A nanobody against a DUF1048 protein from Streptomyces massasporeus

The starting design is a 114-residue nanobody that sits against a largely helical, acidic face of a DUF1048 domain-containing protein from Streptomyces massasporeus. Every structure and outcome here is computed, with no experiment behind it.

Target sequence: MSIQDIIEGKKQWRAHVARVKALPPDYQIVYKEMQKYLFKVGPVSLSDGPLLPEIVDFFEQGAATGKGVLTLIGTDVAAFCDDLIKDSPTYADAYLEAMSGEPGGAKK

Starting nanobody: QVQLVESGGGLVQAEGSLRLSCLVSGDDFGAYLLGWYRQAPGKQREFVARISGGGRTIYADSVRGRFTISKDNSKKTLYLQMGSLQPEDTAVYYCRLRRYEPYWGQGTQVTVSS

Here is the predicted structure of the unmutated complex.
Amino acid sequence: MSIQDIIEGKKQWRAHVARVKALPPDYQIVYKEMQKYLFKVGPVSLSDGPLLPEIVDFFEQGAATGKGVLTLIGTDVAAFCDDLIKDSPTYADAYLEAMSGEPGGAKK
Amino acid sequence: QVQLVESGGGLVQAEGSLRLSCLVSGDDFGAYLLGWYRQAPGKQREFVARISGGGRTIYADSVRGRFTISKDNSKKTLYLQMGSLQPEDTAVYYCRLRRYEPYWGQGTQVTVSS
């Protein structure tokens, strides 16, 4: 990884954070909870993938309609995140491994 | 209530092309995730492609480079351009709209003969 790659990565992340901070307060709160959840159950380099930008795209569109964030995604934020992850080819295997490692995990 | 109507399926020879359409009735086309899934006989439904409200696309590895997802917001229509089709692409193709709950179309059959 070159110095130019590191500088560009930080620039892209700051731009992403700025998009989040422009959202209405209720959207920002839920976004932070989704981000925390996804970093816990998802791949290490979540910020380099399309998942967080996809969420912000959706939230910007929802906010433009005047809807509250929980009206947009429902009250089960983790279930919404799980749906995004399981249908993502890049993250599906990492997600399944993370869920199978829970205490008291399900038997087959 | 949201309705999703797929069209464009049919019988095509290997290496052929098809374009699937999904018309979304109602006012929910601006939903977060629009996508295509498929289910071959005796197999589980699998992800094919999705497109975000900002135009970001994601493809399954098996179709990357051969299929193109797109949408036309003014026509409330989701598309899947399928090229270089192979017999293993034979399946019922479903469009999907995800907001707080997922909505599915009825499916359109794609059959690729050798």

Numbering runs sequentially along each chain and follows no antibody scheme. In CDR2, the nanobody's R50 and R56 form salt bridges with the target's E54 and D57, respectively. In CDR3, R96 and R98 pair with target D83, and R96 also reaches D87, which the framework residues Y37 and F47 pack against. CDR1 rests on target F58. Each candidate makes one substitution in the template, meaning the best design so far, and is compared with it.

We begin with Y32->N in CDR1, where the tyrosine packs against target F58. The predicted effect on binding is essentially nil. The asparagine only grazes F58, and the binder's Y100 loses its packing on target I73, so neither contact seems essential. The template keeps its tyrosine.

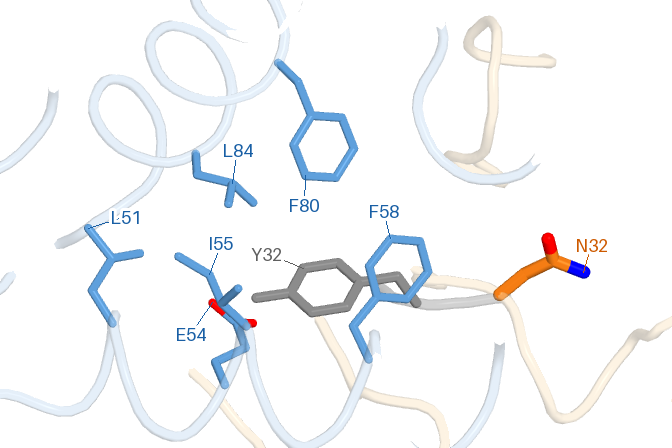
Y32->N near target E54, F58 and F80, with the old side chain in gray, the new one in orange and target residues in blue. Here and below, any dashes link polar atoms that lie close in one sampled model; the discussion ignores those that don't recur across predictions.

S52->Y replaces a CDR2 serine that hydrogen-bonds to target D57. With tyrosine installed, the nanobody is predicted to be a far inferior binder. No reliable pose emerges. Tyrosine also has a hydroxyl, but carries it at the end of a large ring, which probably cannot fit where serine meets the carboxylate.

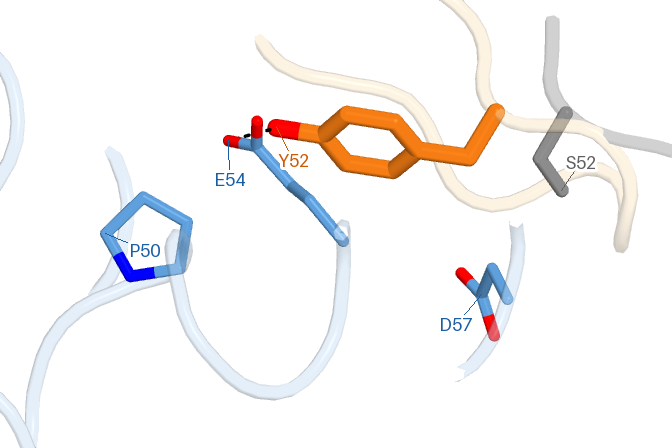
S52->Y beside target P50, E54 and D57.

R99->G removes a CDR3 arginine that only brushes target L72 and F80. The modeled grip on the target tightens. Glycine is just as peripheral, and the changes lie elsewhere: the binder's R98 gives up packing on target D83 but gains packing on L84 and a salt bridge to D87, while R50 gains a hydrogen bond to the L84 backbone. I suspect the backbone freedom of glycine lets the loop settle more closely. G99 enters the template.

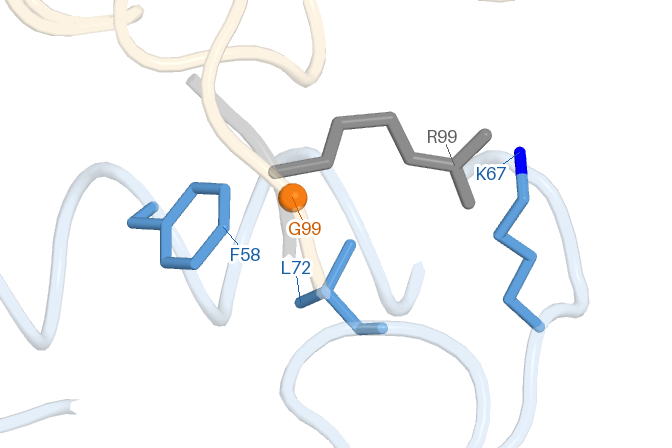
R99->G with target F58, K67 and L72.

R50->W changes a CDR2 arginine that now packs on target E54 and L84, forms salt bridges with E54 and D87, and hydrogen-bonds to the L84 backbone. The modeling suggests that this greatly loosens binding, and it cannot place the variant with confidence. A rigid, neutral indole would leave the carboxylates without the positive charge that sits between them.

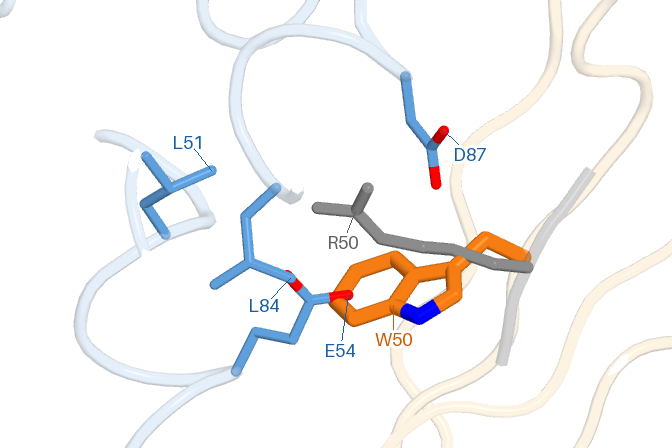
R50->W laid onto the earlier design's pose, among target L51, E54, L84 and D87.

L33->R replaces a CDR1 leucine that packs against target E54 and F58. All told, this variant is expected to bind far more weakly, and it has no dependable pose. An extra arginine might seem attractive on an acidic surface, but this spot probably needs a close nonpolar fit, and the binder's R50 already serves E54.

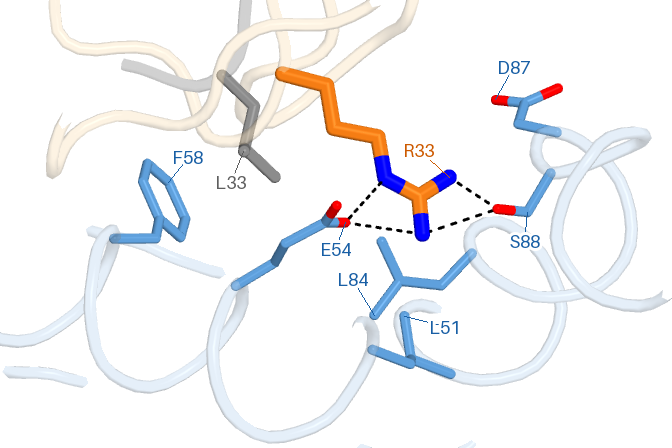
L33->R near target E54, F58, L84 and D87.

R98->K exchanges one basic residue for another in CDR3, where the arginine packs on target F80 and L84 and pairs with D83 and D87. Predicted binding moves upward. Lysine keeps the salt bridges and the L84 contact but lets go of F80, and the binder's S52 loses its packing on target D57. Those contacts do not explain the gain, though the smaller charged tip may fit between the aspartates more easily. K98 joins G99 in the template.

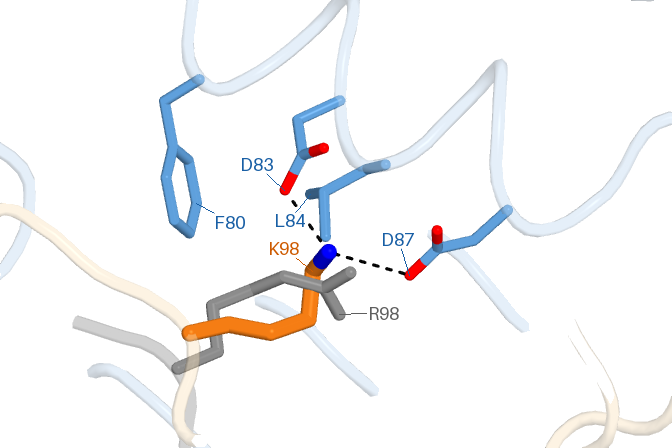
R98->K with target F80, D83, L84 and D87.

R50->S puts a small polar residue in place of the arginine spanning target E54 and D87. With serine there, the nanobody should be a much poorer binder, according to the prediction. The models give no trustworthy pose. Since serine can hardly be too bulky, the likelier problem is the loss of charge and reach.

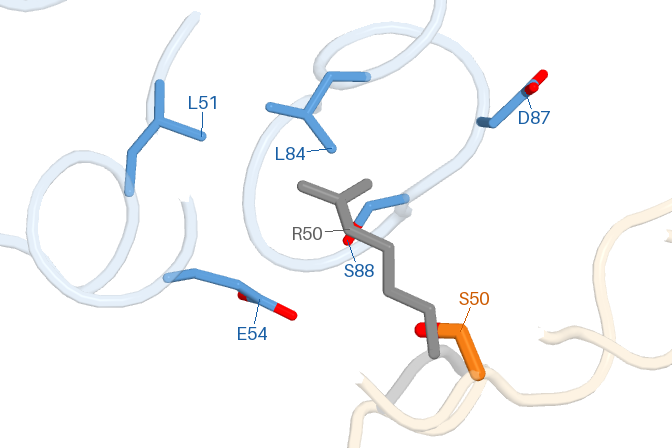
R50->S among target E54, L84, D87 and S88.

G54->T adds a side chain to a CDR2 glycine that makes only glancing contact with target D57 and Q61. The computed grip loosens. Threonine does pack on D57 and hydrogen-bond to it, so the new contacts alone would point the other way. Perhaps a beta-branched residue strains a turn that suits glycine. The template keeps G54.

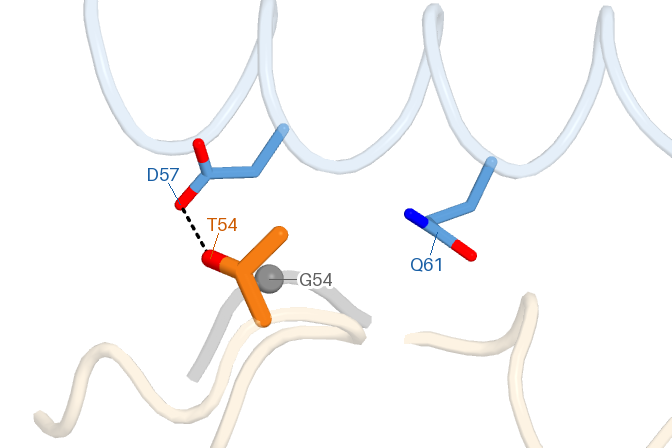
G54->T beside target D57 and Q61.

G99->D places an acid at the CDR3 glycine that lightly skirts target L72, I73 and F80. The modeled complex suggests much looser binding than the template's. The aspartate comes near target K67, T71, L72 and F80 without engaging any of them. It may cost the loop its flexibility, and negative charge is probably an added burden on this acidic face.

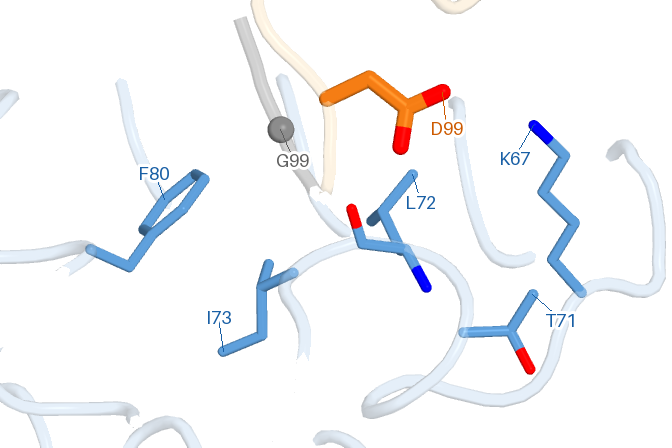
G99->D with target K67, T71, L72 and F80.

R50->E reverses the charge on the binder residue that pairs with target E54 and D87. Overall, the variant is predicted to bind far more weakly. No convincing pose is found. In the template's arrangement, the glutamate would sit between two other carboxylates, presumably turning attraction into repulsion.

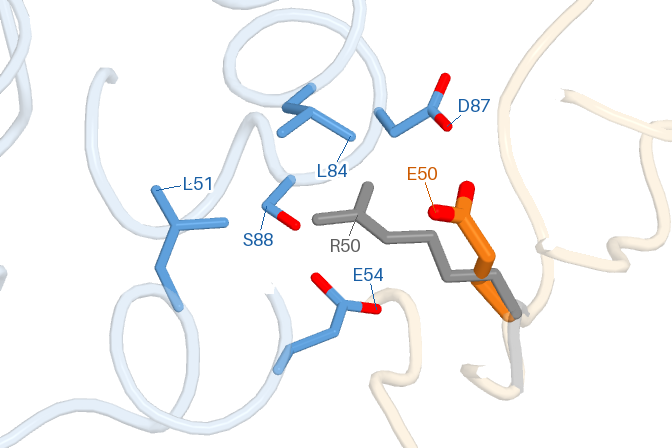
R50->E laid onto the earlier design's pose, near target E54, L84 and D87.

R50->Y offers a ring and a hydroxyl in place of the arginine's salt bridges and its hydrogen bond to the target L84 backbone. Predicted binding goes sharply downward, and the placement becomes uncertain. Tyrosine can donate a hydrogen bond, but that seems a poor substitute for a charged guanidinium with donors pointing in several directions.

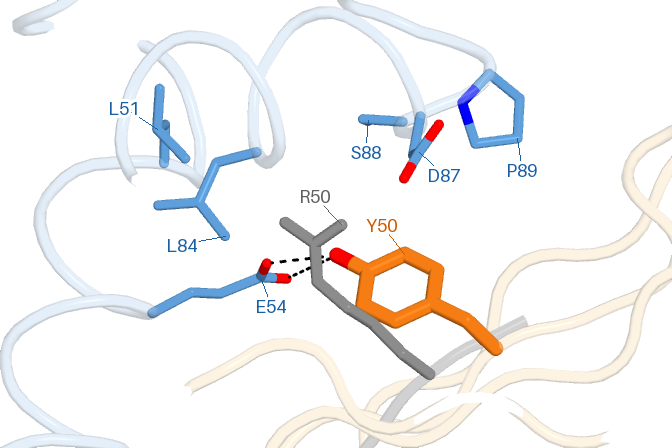
R50->Y among target E54, L84, D87 and P89.

Y100->T changes a CDR3 tyrosine that packs on target I73 and G74 and makes a backbone-to-backbone hydrogen bond with L72. With threonine installed, the nanobody comes out as a roughly equivalent binder in the prediction. The hydrogen bond is gone, and threonine only skims the target from T71 to G74. The ring appears dispensable, but with nothing gained the template stays as it is.

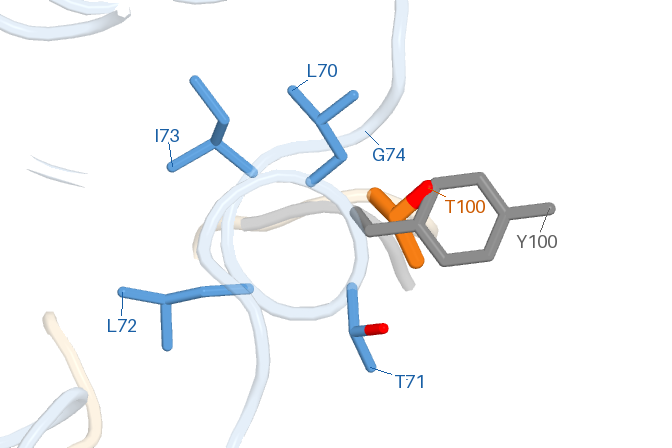
Y100->T along target T71, L72, I73 and G74.

R50->Q puts a neutral amide where the arginine lies against target E54 and L84 and reaches D87. The predicted grip is greatly loosened, with no pose worth trusting. Glutamine is flexible and donates hydrogen bonds, so polarity alone seems insufficient without arginine's charge and length.

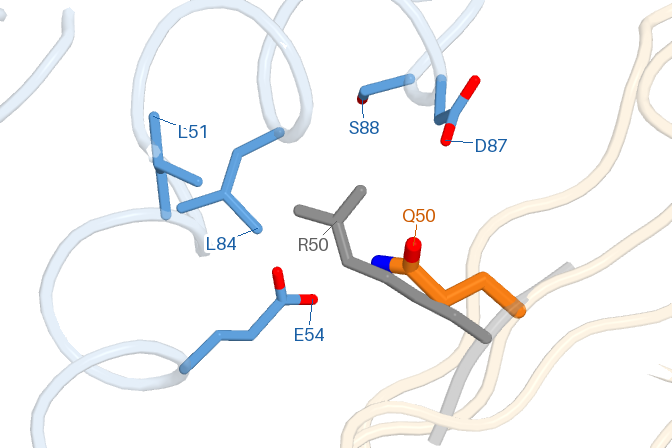
R50->Q with target L51, E54, L84 and D87.

L33->V shortens the CDR1 leucine lying against target E54 and F58. The modeling points to far looser binding than the template's and does not settle on a credible complex. Valine is still hydrophobic, so shape probably matters too: it branches a carbon earlier and may fall short of the surface that leucine covers.

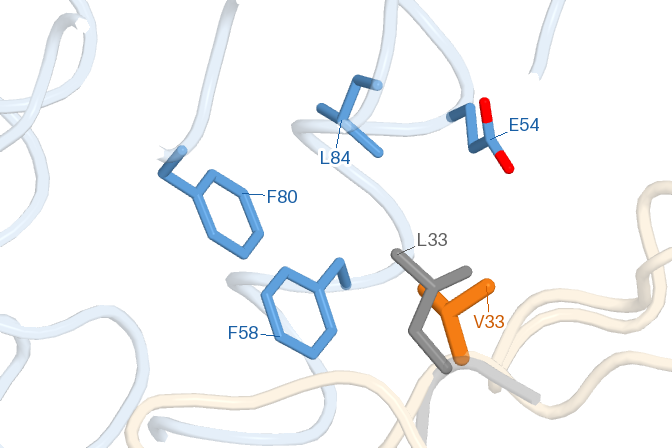
L33->V near target E54, F58, F80 and L84.

L33->D gives the same leucine, with its packing on target E54 and F58, a replacement of similar outline but negative charge. On balance, this variant is expected to bind much more weakly. Again there is no reliable pose. A carboxylate would be poorly solvated against F58 and repelled by E54. Together with arginine and valine, this suggests the site needs both leucine's shape and its nonpolar character.

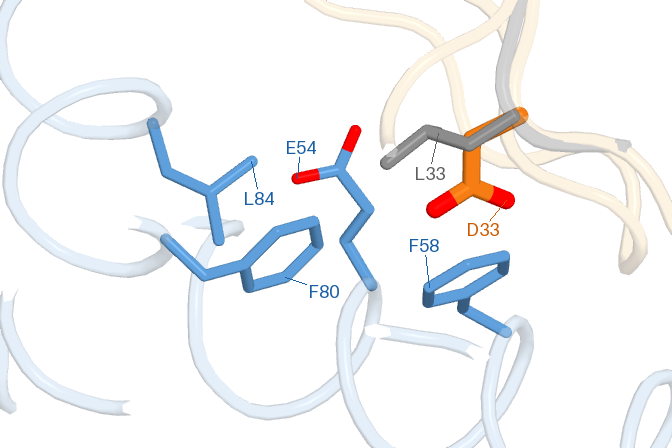
L33->D laid onto the earlier design's pose, near target E54, F58, F80 and L84.

Y100->A reduces to a methyl group the tyrosine that packs on target I73 and G74 and bonds through its backbone to L72. The predicted direction for binding is upward. Alanine loses the packing on G74 but, unlike threonine, keeps both the backbone hydrogen bond and the packing on I73. Over in CDR2, the binder's G54 gains a backbone hydrogen bond to target D57, while R56 loses its salt bridge to that residue. A small, unbranched side chain may let the main chains pair without having to accommodate a ring. A100 joins G99 and K98 in the template.

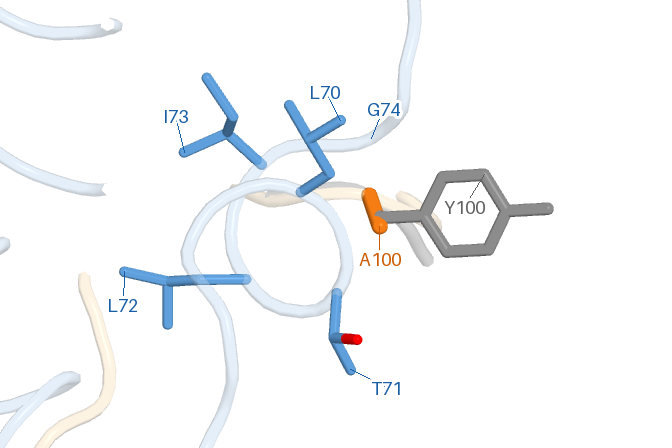
Y100->A along target T71, L72, I73 and G74.

R50->I puts a branched hydrocarbon in place of the arginine that links target E54, L84 and D87. With isoleucine installed, the nanobody is modeled as a far inferior binder, and its position on the target is unresolved. Isoleucine could conceivably pack on L84, but it offers nothing to the carboxylates or the backbone carbonyl.

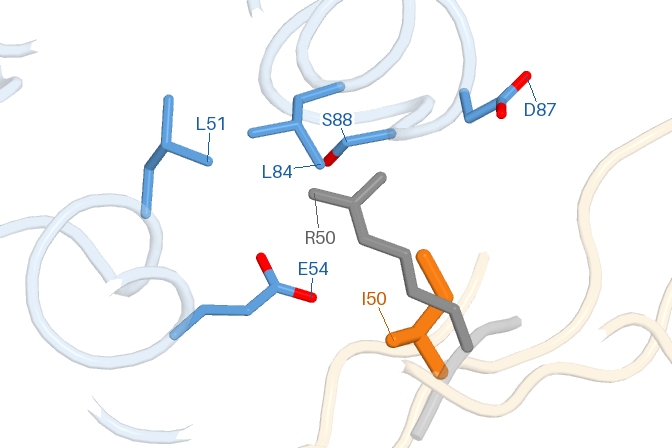
R50->I among target L51, E54, L84 and D87.

R50->V sets a shorter nonpolar side chain at the same arginine, between target E54 and D87. The computed grip is much looser, and no dependable pose results. Large, small, polar, acidic and nonpolar replacements have fared alike here, which points to what they all lack, a positive charge on a long side chain.

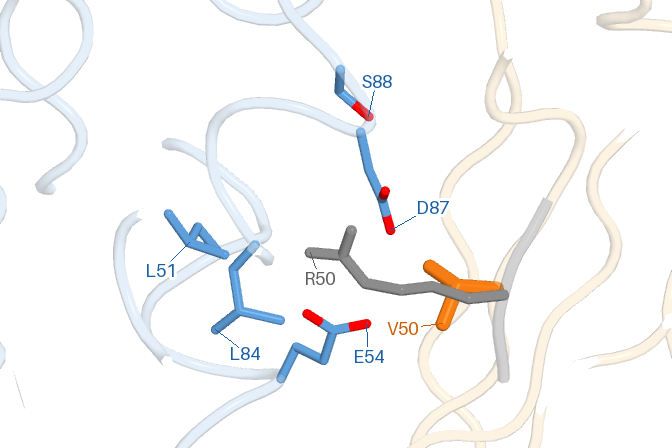
R50->V laid onto the earlier design's pose, near target E54, L84 and D87.

G99->K restores a basic side chain at the glycine that passes close to target L72, I73 and F80. The modeled complex suggests that this greatly loosens binding. Lysine itself only grazes L72 and F80, but the interface shifts around it. The binder's R56 and R96 gain salt bridges to target D57 and D87, respectively, and its I58 picks up packing on target P89. Against that, the binder's A31 comes off target Q61, and R50 loses both its D87 salt bridge and its hydrogen bond to the L84 backbone. Arginine, aspartate and lysine all fare worse than glycine here, so I read this position as one governed by loop geometry more than by charge.

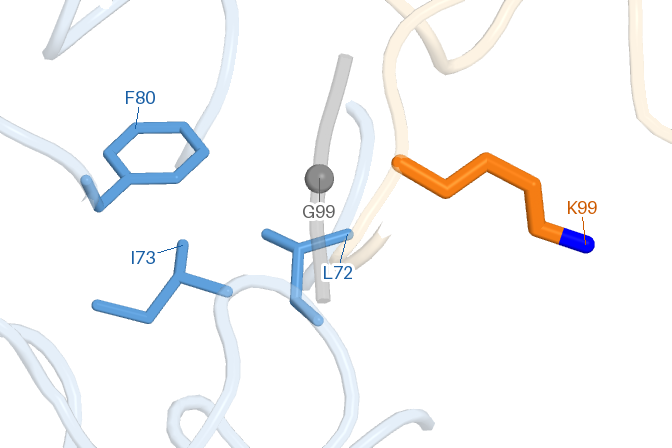
G99->K with target L72, I73 and F80.

The best design overall carries R98->K, R99->G and Y100->A, three consecutive substitutions in CDR3. It is predicted to bind far better than the starting nanobody, although confidence in its interface is only moderate.

Final nanobody: QVQLVESGGGLVQAEGSLRLSCLVSGDDFGAYLLGWYRQAPGKQREFVARISGGGRTIYADSVRGRFTISKDNSKKTLYLQMGSLQPEDTAVYYCRLKGAEPYWGQGTQVTVSS

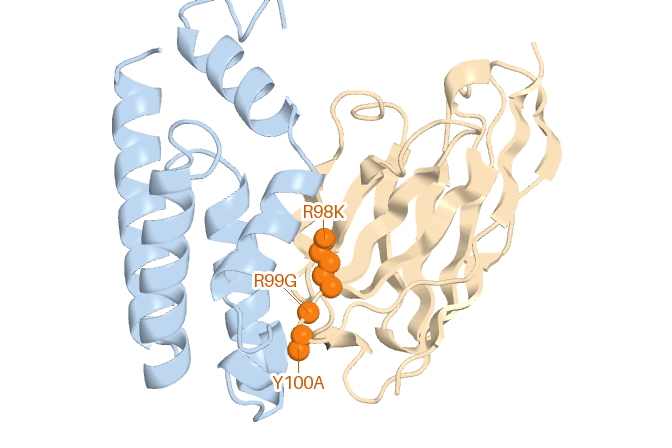
The whole final complex, with the target in pale blue, the binder in pale orange and the side chains that differ from the start as orange spheres.

What the predictions favor on this target is precisely placed positive charge beside a snug nonpolar contact. The binder's R50 spans target E54 and D87 and bonds to the L84 backbone, and no replacement tried is tolerated, though lysine is untested there. The binder's K98, favored over arginine, pairs with target D83 and D87, and R96 also serves D83. Leucine is the preferred residue at binder position 33, against target E54 and F58. Binder Y37 and F47 support target D87, and at the rim binder D28 pairs with target K67 and binder D61 hydrogen-bonds to target T90, but none of these is varied.

Around that core, the predictions favor small residues: the binder's S52 and G54 next to target D57, glycine at position 99, and alanine at position 100, where the backbone pairs with target L72. The tyrosine at binder position 32 appears optional. They disfavor removing the charge at binder position 50, shortening or charging position 33, adding bulk at 52 or 54, and placing a charged side chain of either sign at 99, even when such a substitution brings new hydrogen bonds or salt bridges with it.